# A nanobody interface on a Bacteroidota restriction endonuclease domain protein

A loop lysine stood out on the target, a restriction endonuclease domain-containing protein from Bacteroidota: the starting nanobody gathered its CDR2 around it. Structures and binding changes all came from prediction, and none was measured experimentally.

Target: MNDNLIIMGVNAPRIHQAIIAKLIYGLTDLYLKAHTQLFPYPETMVDESQTSPAPDVLLVNTQTDLTRAIIEITHTQGVKKDAQKLQELMQVYDIPEGFVYDYKLGIWYKFNLSNGEQKENASWCDAAGVDLAKLLF

Starting nanobody: QVQLAETGGGLVQPGGARTLSCAASESTFPIHVMGWYRQAPGKPRELVAEITINGFIEYGDSLKGRFTISRDNAANTVNLQMNNLAPEDTALYYCNAKTYDGLEEEQYWGQGTQVTVSS

Here is the predicted structure of the unmutated complex.
């Protein structure tokens, strides 16, 4: 029950920020334990020099400085639009994986740069070797 | 594939109350949204209320706080408590369920249950 903050009835803005916080915590923990080379950044531009969009979470390889995944947290009405924007951003910056999480429905959506939407294992991040959904407990 | 069975319709006096209930058949996938729509003669079908599997609720614009939706995820049931009913609430009430496979939405509809408000 309490291991899913989104179900506990907090205000929508708090739910969005709480999900980002849990993802940042879990992904930073994995980075510090050397389980991944990707470091998570909250609400950060992909490319500041071009005033790019700032996804809710970026996963950046610290050795190459390349963004390997982006994650957007949204609500049901915004899913299709956010998925389209996310995929466009992936193409512009050659980002291999993108995710959208609908906190109202509890659904993860995954997009591969080369193949579009991947319906199977939609919360599994290949680049980080982690199931993003498990970080939200 | 999801079958919806509505109960609770009938005749009610103005100012009265009614609870509609809808049970969904078991499915191999989550039923992400359950809710109620209604259609009065000569009018388009309109949203009454819907509730997501995570408990987020949307009410139709015309209800003025008189209706309350709730759901039991374990039983796949949704209830609509209707209070202070008026003749303009007379309609065929349909249970609706939505499921998602990736971005693809699938909707399921019940046969409808009539609510009639008359003195």
């Amino acid at each position: 029950m309490n291991d899913n903050l989104i179900i506990m009835g907090v205000n929508a803005p708090r739910i969005h920020q709480a999900i980002i916080a849990k993802l940042i915590y879990g992904l930073t923990d994995l980075y510090l334990k050397a389980h991944t080379q990707l470091f998570p950044y909250p609400e950060t531009m992909v490319d500041e020099s071009q005033t790019s969009p700032a996804p809710d979470v970026l996963l950046v390889n610290t050795q190459t400085d390349l963004t390997r995944a982006i994650i957007e947290i949204t609500h049901t009405q915004g899913v299709k639009k956010d998925a389209q924007k996310l995929q466009e951003l992936m193409q512009v910056y050659d980002i291999p994986e993108g995710f959208v999480y609908d906190y109202k429905l509890g659904i993860w959506y995954k997009f591969n740069l080369s193949n579009g939407e991947q319906k199977e294992n939609a919360s599994w991040c290949d680049a980080a070797g982690v199931d993003l959904a498990k970080l939200l407990f | 594939q999801v079958q919806l069975a509505e109960t609770g319709g009938g005749l009610v006096q103005p100012g009265g109350a009614r609870t509609l209930s809808c049970a969904a058949s078991e499915s191999t996938f989550p039923i992400h949204v359950m809710g109620w729509y209604r259609q009065a003669p000569g009018k388009p079908r309109e949203l009454v209320a819907e509730i997501t599997i995570n408990g987020f609720i949307e009410y139709g614009d015309s209800l003025k706080g008189r209706f309350t939706i709730s759901r039991d995820n374990a039983a796949n049931t949704v209830n609509l408590q209707m209070n202070n009913l008026a003749p303009e609430d007379t309609a065929l009430y349909y249970c609706n369920a939505k499921t998602y496979d990736g971005l693809e939405e699938e909707q399921y509809w019940g046969q409808g249950t009539q609510v009639t408000v008359s003195s």

Numbering runs sequentially along each chain and follows no antibody scheme. Each variant was made from the template, the best binder so far.

## CDR2 and CDR3 along the target's loop and strands

N54G/E58T/Y100F/L103F was predicted to impair binding severely. Binder Asn54 had hydrogen-bonded to the backbone of target Tyr103, while in CDR3 Tyr100 lay against target Leu105 and Ile107, and Leu103 against target Tyr109, Phe111 and Glu117. Glycine cannot supply that side-chain bond, a possible cause, but no reliable pose emerged to show new contacts.

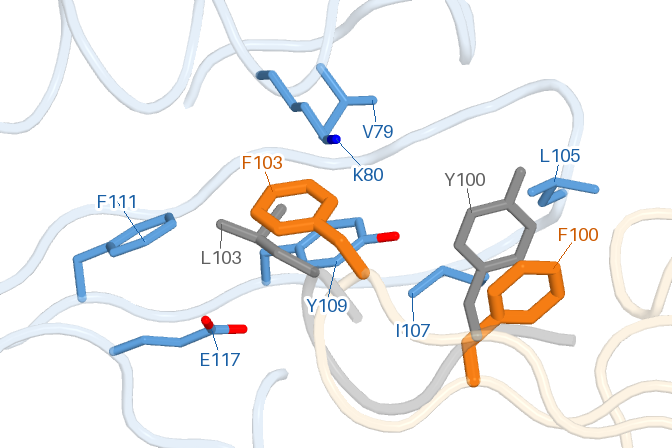
L103F and Y100F near target Leu105, Ile107 and Tyr109, with old side chains gray, new ones orange and target residues blue. Dashes in these pictures mark polar contacts in a single prediction; only those that persist from model to model count as bonds in the text.

With T52V/I53L/D101Y/L103K, predicted affinity was far lower. The binder's Thr52 had hydrogen-bonded to the backbone of target Lys104 and, with Ile53, covered target Leu105. Valine lacks threonine's hydroxyl, and lysine put a charge where leucine had met aromatic rings. Either might explain why the variant found no dependable placement.

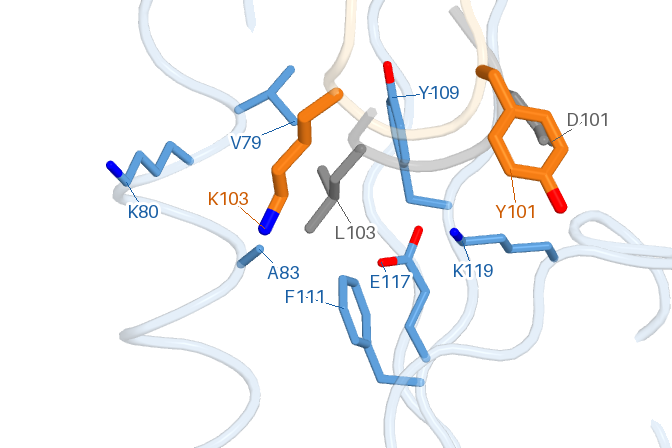
L103K and D101Y with target Tyr109, Phe111, Glu117 and Lys119.

V33I/T52F/G102D was expected to hurt greatly. Binder Val33 had only grazed target Leu105, and Gly102 had brushed target Tyr109, Glu117 and Lys119. The new pose was uncertain, but phenylalanine may have crowded the threonine's site, and aspartate may have been repelled by Glu117.

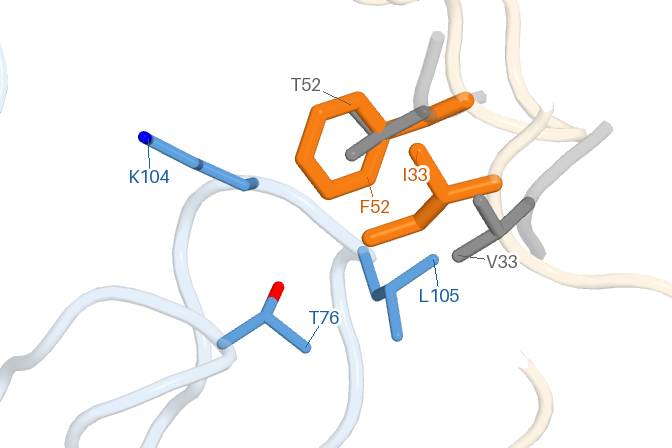
T52F and V33I beside target Lys104 and Leu105.

The predicted effect of T52G/N54Y/F56V/D101Q was strongly negative. These substitutions removed the CDR2 side chains that bonded to the target backbone and shrank binder Phe56, which had rested on target Ile15, Tyr103 and Lys104. Losing polar and nonpolar anchors together probably left the loop little to hold.

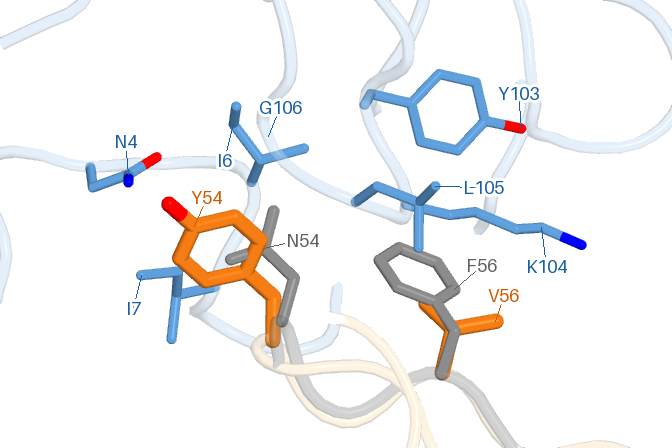
N54Y and F56V, overlaid on the template's pose, near target Ile6, Tyr103 and Lys104.

V33A/T52D/E58D/D101Q gave much lower predicted affinity. Of the binder residues replaced, only Thr52 had made substantial contact. A carboxylate beside hydrophobic target Leu105 seemed the likeliest problem, though the complex was too uncertain to confirm it.

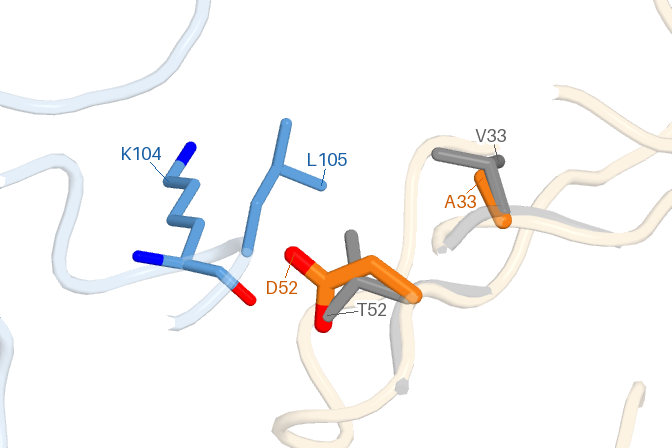
T52D and V33A, overlaid on the template's pose, with target Lys104 and Leu105.

H32I/D101E/G102F was predicted to impair binding sharply. His32 in CDR1 had leaned on target Ile107, whereas binder Asp101 and Gly102 had only skimmed the surface around target Lys119. No trustworthy pose resulted, and the old contacts did not identify a cause.

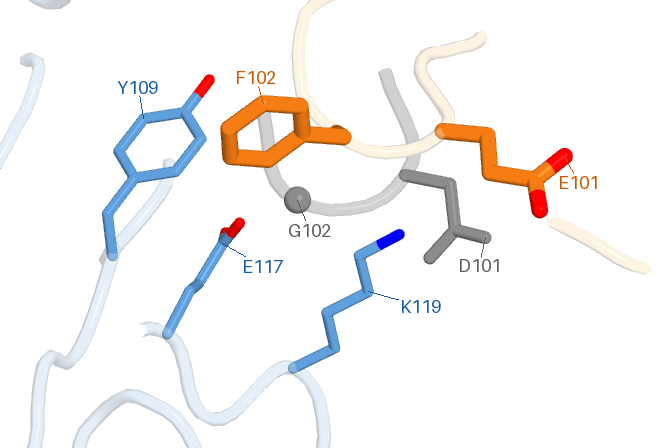
G102F and D101E near target Tyr109, Glu117 and Lys119.

For I53D/F56L/D101T/L103A, the predicted effect was large and negative. A charge replaced the binder isoleucine on target Leu105, and the side chains facing target Ile15 and Phe111 both became smaller. The variant could not be placed reliably, perhaps because both CDR2 and CDR3 had lost hydrophobic surface.

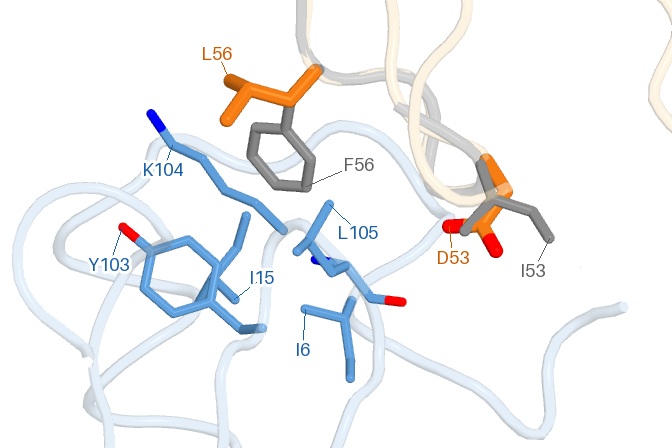
F56L and I53D, overlaid on the template's pose, with target Ile15, Tyr103 and Leu105.

F56W/Y100F/D101S/L103K was expected to hurt badly. Binder positions 56 and 100 stayed aromatic, yet the docking became uncertain. Tryptophan may have been too bulky against target Ile15 and Tyr103, or lysine a poor replacement for leucine on target Tyr109 and Phe111.

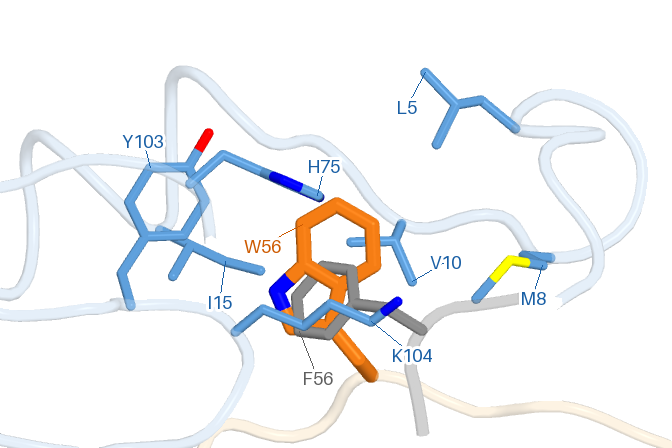
F56W among target Met8, Ile15, Tyr103 and Lys104.

Predicted affinity for N54L/D101L/L103R was far lower, so the starting design remained the template. Leucine is close to asparagine in size but cannot reproduce its hydrogen bond to target Tyr103. Arginine also brought charge to a largely nonpolar CDR3 contact. Without a credible pose, both remained possible causes.

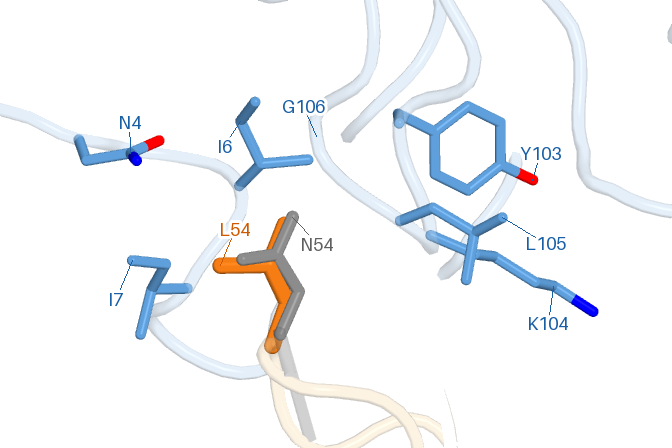
N54L, overlaid on the template's pose, near target Tyr103, Lys104 and Leu105.

F29R/G102W/L103F/E104D was predicted to improve binding and became the template. Where glycine had offered almost nothing, binder Trp102 spread over target Tyr109, Phe111, Glu117, Gln118 and Lys119 and hydrogen-bonded to Glu117. The pose shifted: binder Phe103 met target Val79, Lys80 and Tyr109, giving up leucine's contacts with Phe111 and Glu117, and binder Asn54 gained a hydrogen bond to target Tyr101.

Binder Arg29 and Asp104 made no lasting contact, so the aromatic pair probably supplied the gain, though neither was tested alone. Phenylalanine at 102 and at 103 had each appeared in a much poorer variant, suggesting that tryptophan's larger, hydrogen-bonding ring or the combination mattered.

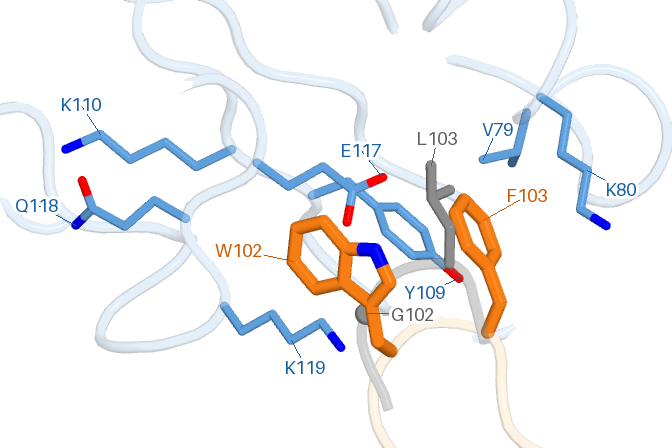
G102W and L103F with target Val79, Lys80, Tyr109, Glu117 and Lys119.

## CDR1 and CDR2 around target Leu105

H32R/T99V/Q107E gave higher predicted affinity, and all three substitutions joined the template. Binder Arg32 kept histidine's contact with target Ile107, added Leu105, and hydrogen-bonded to the backbone of target Leu105 and Gly106. Binder Ile53 also settled back against Leu105. Arginine's long arm can lie along nonpolar side chains while its tip donates to backbone carbonyls. This was the likely benefit, since binder positions 99 and 107 had no steady contact before or after.

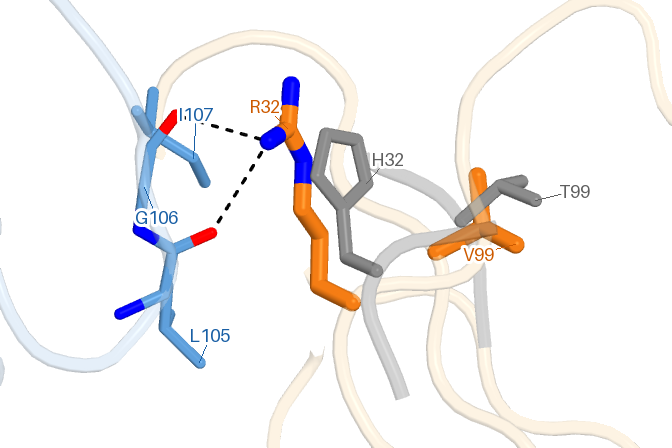
H32R and T99V with target Leu105, Gly106 and Ile107.

I51A/T52V/I53D/G55V had a strongly negative predicted effect. The binder again lost the Thr52 hydroxyl and gained a charge beside target Leu105. Valine might also have strained CDR2 at Gly55, which had lightly touched target Ile6 and Met8. The resulting pose was too doubtful to interpret.

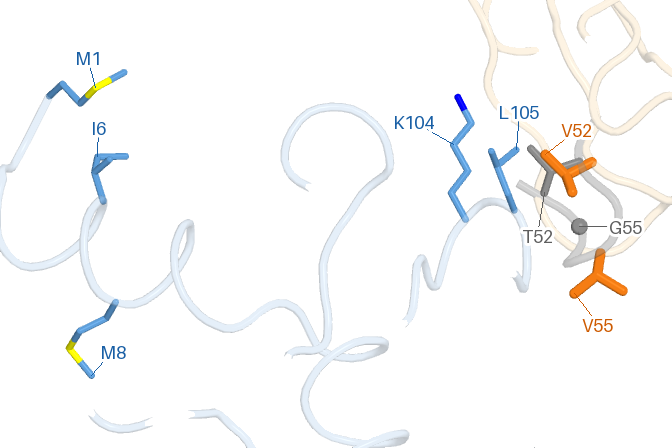
T52V and G55V near target Ile6, Met8, Lys104 and Leu105.

R32S/G55F/F56I was expected to hurt. Binder Ser32 still bonded to the backbone of target Leu105 but no longer reached Gly106 or Ile107. Binder Ile56 kept phenylalanine's partners, and Phe55 found none. As the pose shifted, binder Thr52 and Ile53 slipped off target Leu105, and Trp102 lost its hydrogen bond to target Glu117, so the cost apparently spread beyond the substituted sites.

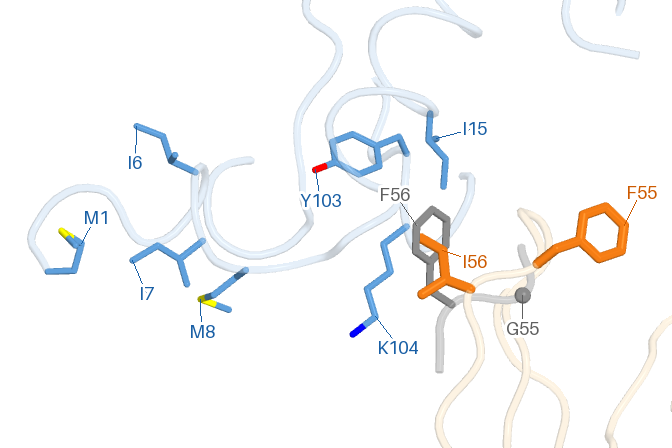
F56I and G55F with target Met8, Ile15, Tyr103 and Lys104.

## The aromatic contacts and the CDR2 rim

With I53L/G55W/W102Q/F103I, predicted affinity was much lower. The binder lost the rings that had covered target Tyr109 and its surroundings, from Val79 to Lys119, and no convincing pose remained. That fitted an anchoring role for Trp102 and Phe103, although the CDR2 substitutions may have contributed.

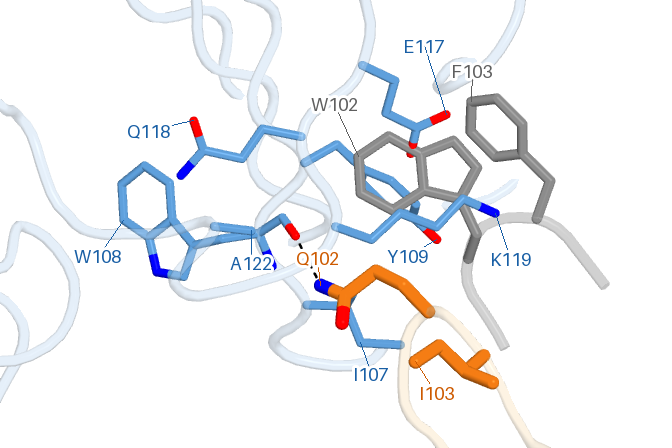
W102Q and F103I near target Tyr109, Glu117, Gln118 and Lys119.

R32H/I51Y/G55S was predicted to impair binding. Binder His32 stayed against target Leu105 and Ile107 but lacked arginine's backbone hydrogen bonds. Binder Tyr51 and Ser55 made no steady contact, and new packing of Asn54 against target Lys104 did not compensate. The result suggested that arginine's bonds mattered beyond its packing.

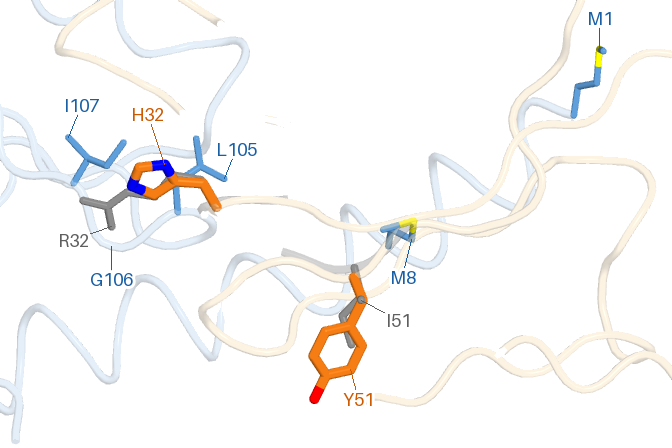
R32H and I51Y with target Met8, Leu105, Gly106 and Ile107.

I51N/N54R/F56A was expected to hurt severely. Binder Asn54 had bridged target Tyr101 and the Tyr103 backbone, a spacing that arginine was probably too long to match. Alanine removed the ring lying on target Ile15, Tyr103 and Lys104. The variant had no reliable pose, and these effects could not be separated.

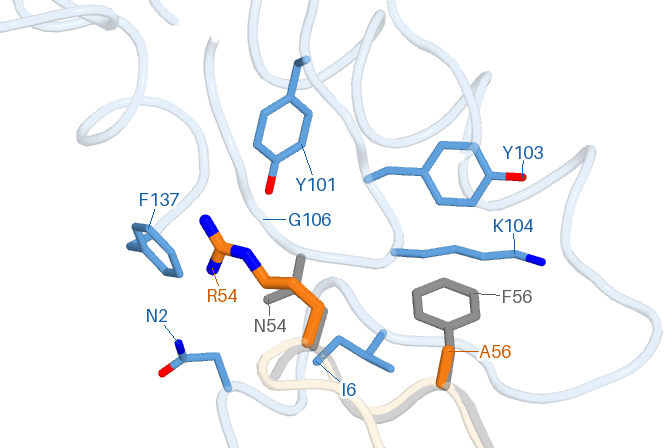
N54R and F56A, overlaid on the template's pose, near target Tyr101, Tyr103 and Lys104.

## The whole interface

The best design carried F29R/H32R/T99V/G102W/L103F/E104D/Q107E. Its predicted binding was far better than that of the start, and its interface was modelled with moderate confidence.

Final nanobody: QVQLAETGGGLVQPGGARTLSCAASESTRPIRVMGWYRQAPGKPRELVAEITINGFIEYGDSLKGRFTISRDNAANTVNLQMNNLAPEDTALYYCNAKVYDWFDEEEYWGQGTQVTVSS

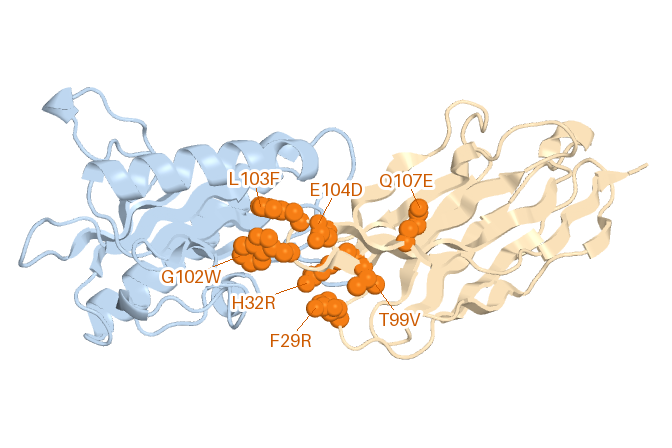
The final complex, with the target pale blue, the binder pale orange and side chains that differ from the start as orange spheres.

The predictions favored a binder that hydrogen-bonded to the target backbone from Tyr103 to Gly106 while covering the nearby hydrophobic side chains. On the binder, this meant a long donor at position 32 (arginine) and compact polar residues at 52 and 54 (threonine and asparagine). Binder Ile53 and Tyr100 covered target Leu105, Phe56 met target Ile15, and Ile57 met target Met8. In CDR3, the favored pair was Trp102 and Phe103, large rings around target Tyr109.

Because substitutions always came in groups, the preference at each position remained an inference. The predictions argued against variants that replaced binder Thr52 or Asn54, put charge at 53 or 103, shortened Arg32, or gave up the rings at 56, 102 and 103.